The target is YbeY, a gammaproteobacterial endoribonuclease involved in ribosomal RNA maturation. The site spans a helix, neighboring strands and an adjoining loop, and the binder is a nanobody. Every structure and effect on binding here is computed, not measured.

Target sequence: MPLNIFNNTDLDIHSFKSEMDKLVDKLLKDMHSKKNVNLNIVDDAEMQKLNKTFRNKDMPTNVLAFPNIGIGADDELGDIAINTDAVIRESNQQNITTRDRFLHLLAHGTLHLFGYDHKENTEAEAMEELEIKYLKDFNIRNPYTYEI

Starting nanobody: QVQLVESGGGSVQAGGSLRLSCAASGNVGRLLNMGWFRQGPGKEREGVASILTVFDRTYYTDSVKGRFTISQDNAKNTIYLQMNSLKPEDTAMYFCAGADKRKRSPDYLESFDYWGRGTQVTVSS

Structure prediction before any mutation:
């Protein structure tokens, strides 16, 4: 199974687990990858520690991606951390479901594992277009146009 | 500037054990990808073991699986290699390596940014 899930929170993702698998499977197929993705579901406190340790920013964030380039790790694309507290806040702020926001962050994190970035406007536009494309298959509206 | 410093090398008879350590010097953030490489006499440098430090994901080449264990200190840029059941073919200079980059490369040697000077491991029969 290409998506491995480690849930360290009380958020129940069981109701959209199959959609998470399908999303990651689709991304992997399109990128011609047979590697696994490890998803770590965390809260604000854990995410703040990760962000401080690996990004030198002492504050929580919504998603982090950790590419695996190690020897002997040929089957591993890397790890994603998603912050359920951020998912809840952001879904409320955008008037969308936690499912919709979670799937968006999962696509976002997976694209980062493949080396996509949003440091420059052209890179950001390319990454956003891919996210929009993949989320459309799950009946999720363009996340960059909410509240217009 | 990051410097990786290996220790724990030495001479041991076949079947013996050694424990290598690697510590990052200087003021540097946590390295995400770290690992051990080795180079035997007249051979090319090859990977041995690696760790993704964020969630303790460990990986090994087939030749050392079951005999070697990579681990880390949760608080620092420090990794270890416990080498058990050593064989003469394990004789090599062992190098610690680390990466800050999130770039994926098909050549592992290009993917690692920081390298130690190496520590010699010699296994006699």
């Amino acid at each position: 199974m290409p998506l491995n899930i480690f849930n360290n929170t009380d958020l129940d993702i069981h109701s959209f687990k199959s959609e998470m698998d399908k999303l990651v499977d689709k991304l992997l197929k399109d990128m011609h990858s047979k590697k696994n993705v490890n998803l770590n579901i965390v809260d604000d406190a854990e995410m703040q520690k990760l962000n401080k340790t690996f990004r030198n920013k002492d504050m929580p964030t919504n998603v982090l991606a950790f590419p695996n380039i190690g020897i002997g790790a040929d089957d591993e694309l890397g790890d994603i951390a998603i912050n359920t507290d951020a998912v809840i806040r952001e879904s409320n702020q955008q008037n969308i479901t936690t499912r919709d926001r979670f799937l968006h962050l999962l696509a976002h994190g997976t694209l980062h594992l493949f080396g996509y970035d949003h440091k420059e406007n052209t890179e950001a536009e390319a990454m956003e277009e891919l996210e929009i494309k993949y989320l459309k298959d799950f009946n999720i509206r363009n996340p960059y146009t909410y509240e217009i | 500037q990051v410097q990786l410093v290996e220790s724990g090398g030495g001479s041991v008879q076949a079947g013996g054990s050694l424990r290598l350590s690697c510590a990052a010097s200087g003021n540097v953030g946590r390295l995400l990808n770290m690992g051990w490489f080795r180079q035997g006499p007249g051979k090319e440098r090859e990977g041995v073991a690696s760790i993704l430090t964020v969630f303790d994901r460990t990986y090994y080449t087939d030749s050392v699986k079951g005999r070697f264990t990579i681990s880390q200190d949760n608080a620092k840029n420090t990794i270890y290699l416990q080498m058990n059941s050593l064989k003469p073919e394990d004789t090599a200079m062992y190098f610690c390596a680390g990466a800050d980059k999130r770039k994926r490369s098909p050549d592992y040697l290009e993917s690692f940014d920081y390298w130690g000077r190496g520590t010699q491991v010699t296994v006699s029969s």

Numbering runs sequentially along each chain, without an antibody scheme. All changes are in the binder, and each mutant is compared with the parent sequence, the best design so far.

The first mutant is L52H+S111D. In CDR2, L52 rests against target N68 and D79, while S111 in CDR3 grazes target I69. Our model suggests that the pair hinders recognition. H52 hydrogen-bonds to target D79 and the backbone of F66 and P67, but binder R102 loses a backbone bond. The new bonds may not repay the cost of burying a polar ring.

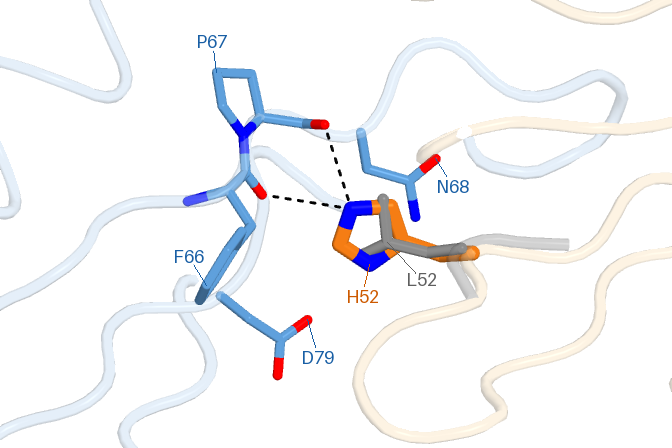
L52H beside target F66, P67, N68 and D79, with the old side chain gray, the new one orange and target residues blue. The close-ups each come from a single predicted structure, whose polar contacts are dashed; the text goes by what most predictions agree on, which may be fewer bonds.

In R57L+F112T, CDR2 gives up an arginine that salt-bridges target D79, hydrogen-bonds to N40 and touches F6 and N38. In CDR3, F112 lies against target I69. The binder is predicted to become far less sticky, and no reliable pose emerges. Leucine cannot replace the arginine's polar bonds, though the smaller T112 may also contribute.

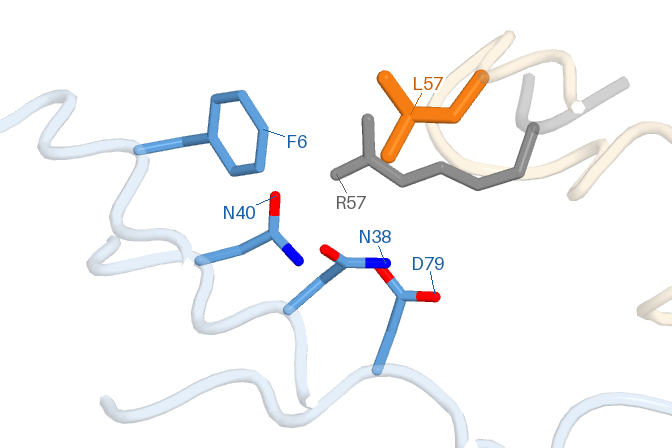
R57L with target F6, N38, N40 and D79.

L32W+S111I enlarges a CDR1 leucine lying against target F54 and F66, and the serine near target I69. Relative to the parent sequence, predicted binding deteriorates. W32 additionally reaches target P67 and I111 meets I69, but binder R102 again loses its backbone bond. The extra bulk may disturb neighboring contacts.

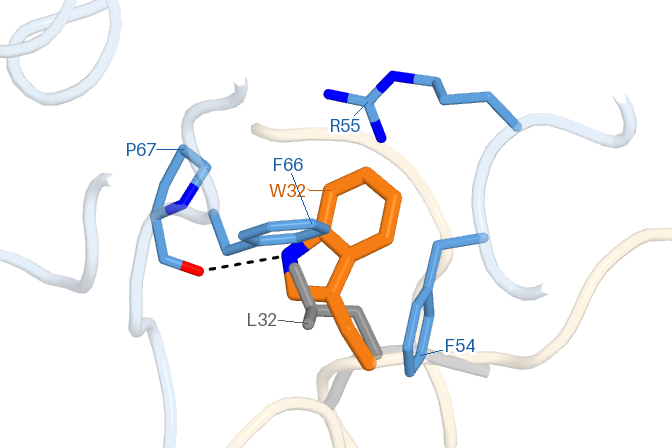
L32W with target F54, R55, F66 and P67.

F55E+R102I replaces a CDR2 ring nestled among target N40, L50, F66 and D79, and a CDR3 arginine that bonds to the target's A65 backbone but sits near its like-charged R55. The model suggests greatly hindered recognition, with no dependable pose. Glutamate probably suits neither the hydrophobic patch nor the neighboring aspartate.

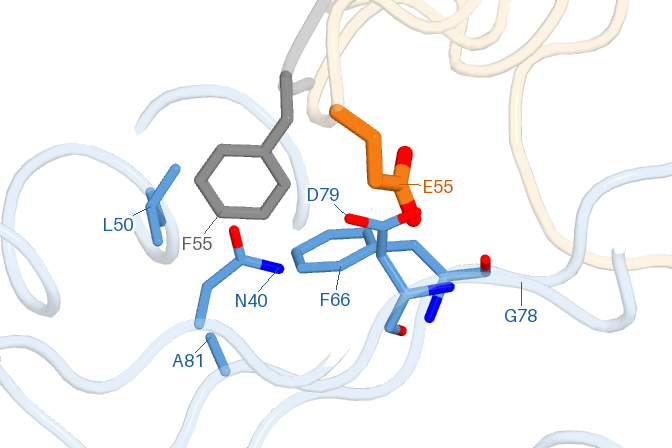
F55E laid onto the parent's pose, with target N40, L50, F66 and D79.

L32V+Y108R shortens the leucine on target F54 and F66 and replaces a CDR3 tyrosine that touches target I71 and hydrogen-bonds to D74. The binder is predicted to be about as sticky as before, and the parent sequence stays. V32 keeps both partners, while R108 retains target I71 and salt-bridges D74, apparently an even exchange.

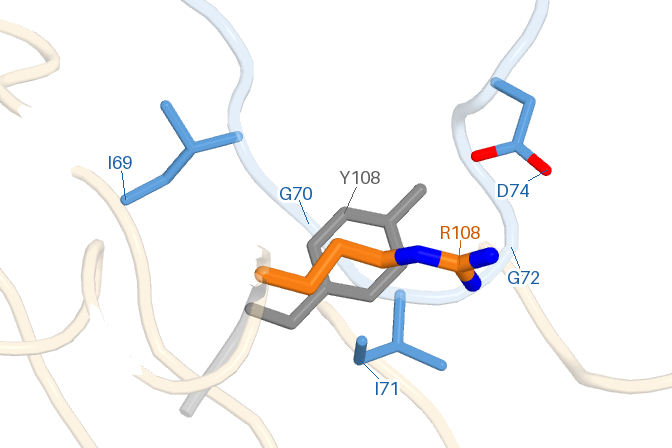
Y108R with target I71 and D74.

V54T+F55S+Y59T alters three CDR2 residues. V54 touches target F54 and F66, F55 covers the adjacent patch, and Y59 hydrogen-bonds to target N68 and E76. Predicted binding deteriorates sharply, and no pose is trustworthy. Small polar replacements probably remove too much packing surface.

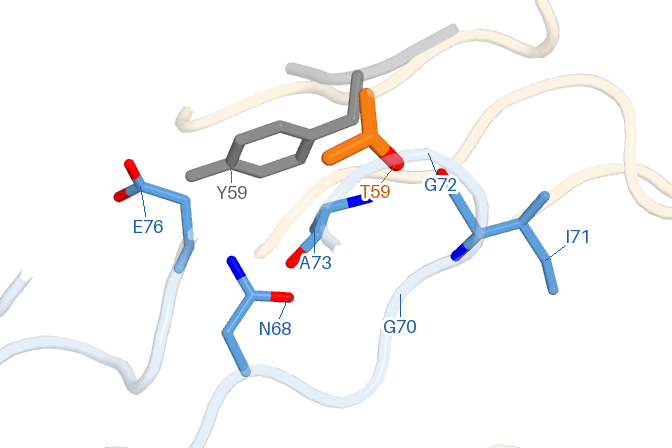
Y59T laid onto the parent's pose, with target N68, G72, A73 and E76.

In N33I+K103V+Y108M, the CDR1 asparagine bonds to the backbone of target P67 and I69, K103 skims I69, and Y108 bonds to target D74. Our model suggests that recognition suffers greatly. I33 still touches target I69 and M108 meets G70 and I71, but the hydrogen bonds at both positions vanish, a plausible cause.

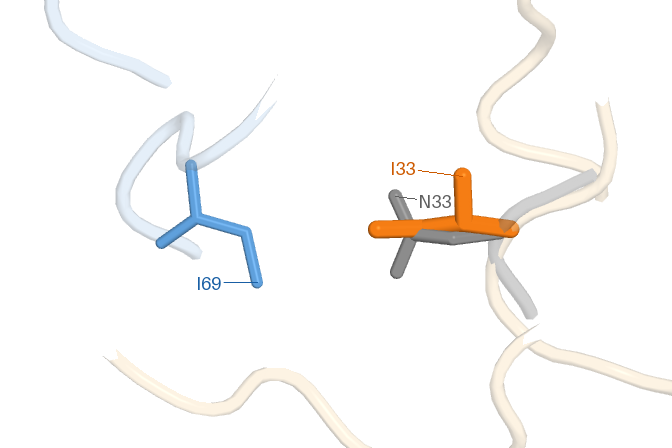
N33I near target I69, with the old binder laid onto the new pose.

S50L+Y108Q replaces a CDR2 serine that sits against target G70 and bonds to the I71 backbone, along with the tyrosine beside target I71 and D74. The pair is expected to make the binder much less sticky, and no credible pose is found. Leucine lacks the hydroxyl and may crowd the target loop.

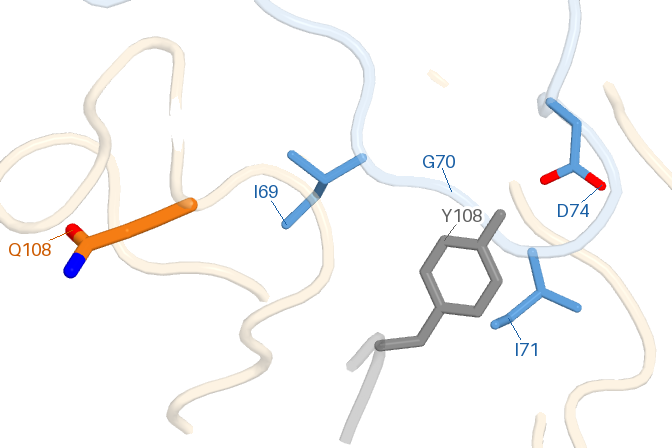
Y108Q laid onto the parent's pose, with target I69, G70, I71 and D74.

S50L+F112L changes the same serine and the phenylalanine on target I69. Against the parent sequence, computed binding falls steeply, again without a reliable pose. The recurrence points toward L50, although it is never tested alone.

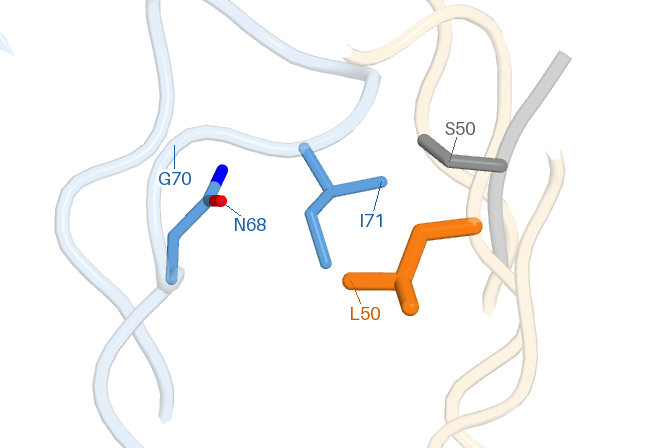
S50L with target N68, G70 and I71.

N33Y+Y108P revisits the asparagine bonded to the target's P67 and I69 backbone and the tyrosine bonded to its D74. The model suggests enhanced recognition, so this mutant becomes the parent sequence. Y33 keeps the bond to target P67 and the packing on I69, while P108 rests on target G70. Binder L52 and V54 gain target F66 and L50, respectively, hinting at a snugger fit, although binder R30 leaves the helix.

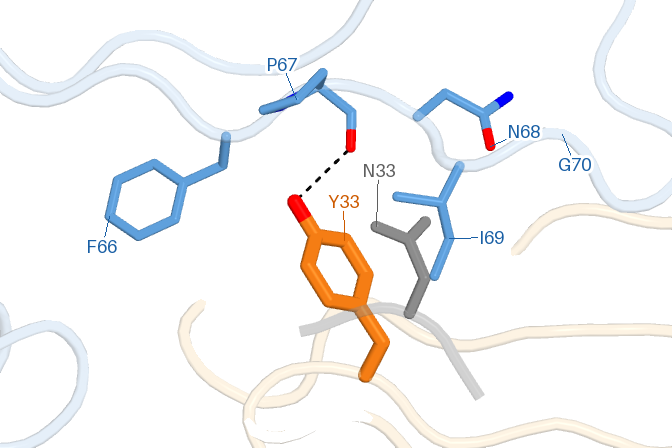
N33Y with target P67, N68, I69 and G70.

K101P+R102G+S111N lies within CDR3. K101 has no lasting partner, R102 now only brushes target M59, A65 and P67, and S111 now bonds to the target's I69 backbone. The binder is predicted to be stickier, and all three changes carry forward. P101 meets target F54, G102 makes no stable contact, N111 preserves the bond, and binder R104 gains target P67. Proline and glycine may reshape the loop favorably.

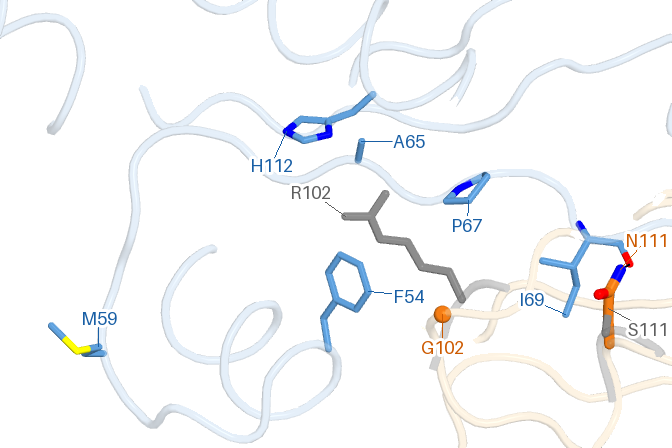
R102G+S111N with target F54, M59, A65, P67 and I69.

L52Y+R57N+P108Q replaces the leucine now on target F66 and D79, the arginine paired with D79, and the proline on target G70. Relative to the new parent sequence, predicted binding collapses and no pose is dependable. Losing the salt bridge is one likely reason among several.

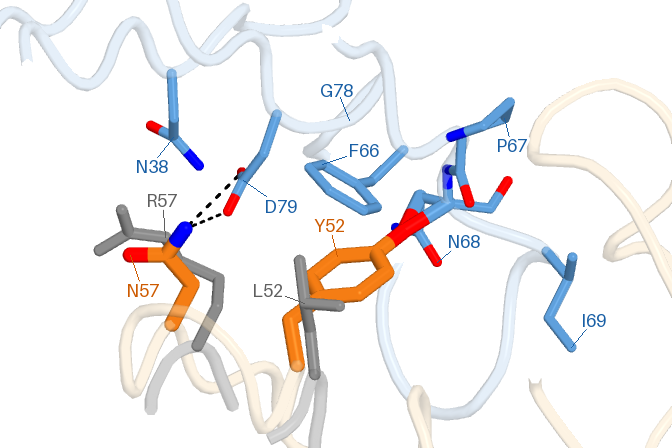
R57N+L52Y with target N38, F66, N68 and D79.

L52Y+D107N changes that leucine and a CDR3 aspartate with no regular partner. Our model suggests strongly hindered recognition. Y52 bonds to the target backbone from F66 to N68, and N107 stays free, but binder P101 loses target F54 and binder R104 loses its bond to the target's H112 backbone. The ring may push the binder out of position.

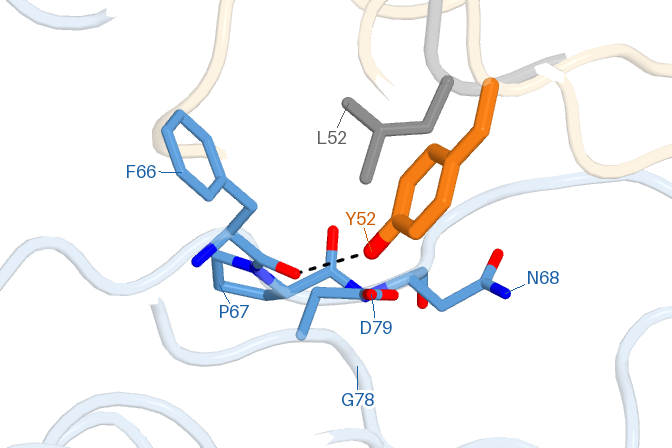
L52Y with target F66, P67, N68 and D79.

G29D+D100L alters residues in CDR1 and CDR3, neither in steady contact. The pair is predicted to make the binder stickier and enters the parent sequence. D29 merely grazes target T53 and L100 has no stable partner, but binder R30 now bonds to the backbone of target T53 and F54 and touches N56. The benefit is probably indirect, through loop positioning.

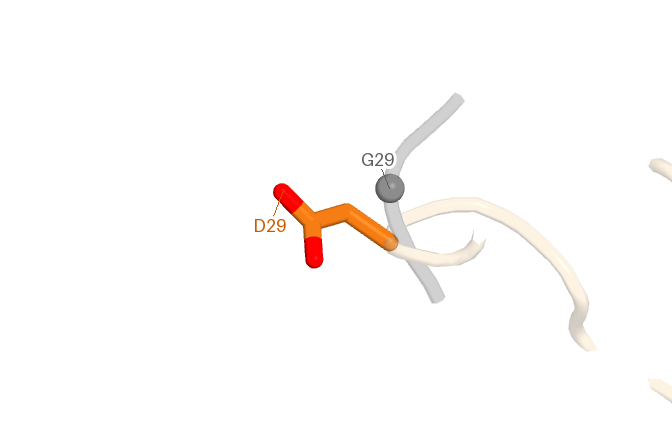
G29D, with no target residue near enough to be drawn.

Y33F+L52Y removes the hydroxyl from the tyrosine bonded to target P67 and enlarges the leucine on target F66 and D79. Computed binding deteriorates greatly. F33 lies along target N68 to G70 without that bond, and Y52 bonds to the target's F66 backbone but no longer packs against that residue. Either change could be responsible.

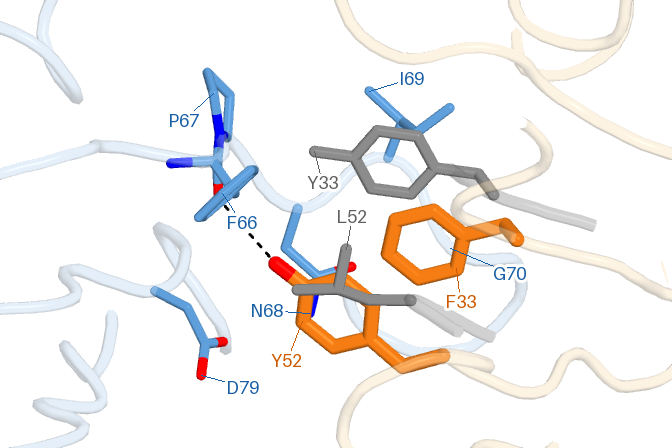
Y33F+L52Y with target F66, P67, I69 and D79.

D29L+L52F replaces the aspartate near target T53 and the same leucine. The model suggests much poorer recognition. F52 keeps target F66 and D79 and L29 only skims the helix, but binder R30 loses its new contacts. Every ring tried at position 52 accompanies a predicted decline, so space there seems limited.

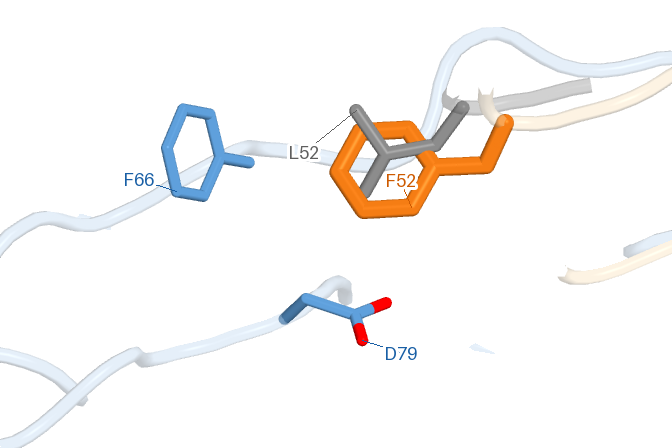
L52F with target F66 and D79.

L32I+Y33R+R104H changes the leucine on target F54 and F66, the tyrosine bonded to target P67, and a CDR3 arginine bonded to the backbone of target H112 and L113. The binder is predicted to be less sticky. I32 and R33 preserve their predecessors' contacts, whereas H104 touches target P67 but loses both bonds, probably because it is too short.

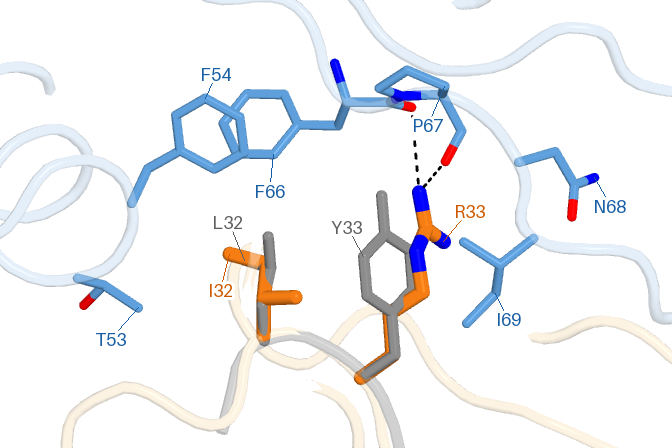
Y33R+L32I with target F54, F66, P67 and I69.

The best design carries G29D+N33Y+D100L+K101P+R102G+Y108P+S111N. It has a confidently modelled interface and is predicted to bind far better than the starting nanobody.

Final sequence: QVQLVESGGGSVQAGGSLRLSCAASGNVDRLLYMGWFRQGPGKEREGVASILTVFDRTYYTDSVKGRFTISQDNAKNTIYLQMNSLKPEDTAMYFCAGALPGKRSPDPLENFDYWGRGTQVTVSS

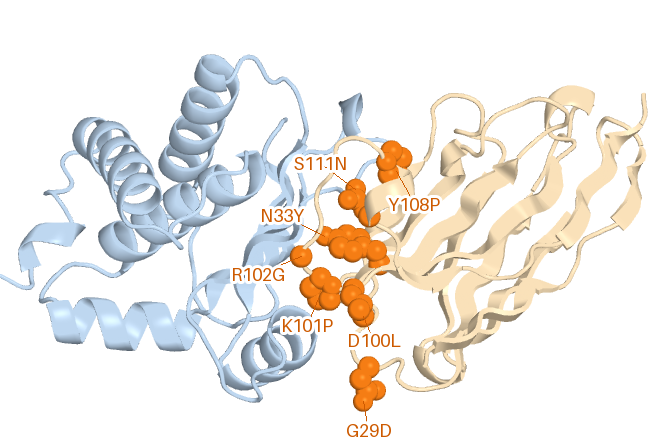
The final complex, with the target pale blue, the binder pale orange and the changed side chains as orange spheres.

For this target, the predictions favor hydrophobic cover over its L50, F54 and F66, supplied by binder L32, L52, V54, F55 and P101, with binder R57 pairing with target D79. Along the target's P67 to I71 stretch, they favor a hydrogen-bonding tyrosine at binder position 33, a small serine at 50, and packing from Y59, P108, N111 and F112. Long arginines at binder positions 30 and 104 reach the backbone of target helices.

Because changes always come in groups, individual preferences remain inferences. The predictions argue against rings at binder position 52, leucine at 50, acidic or small polar residues at 55, side chains unable to hydrogen-bond at 33, and loss of the arginine at 57.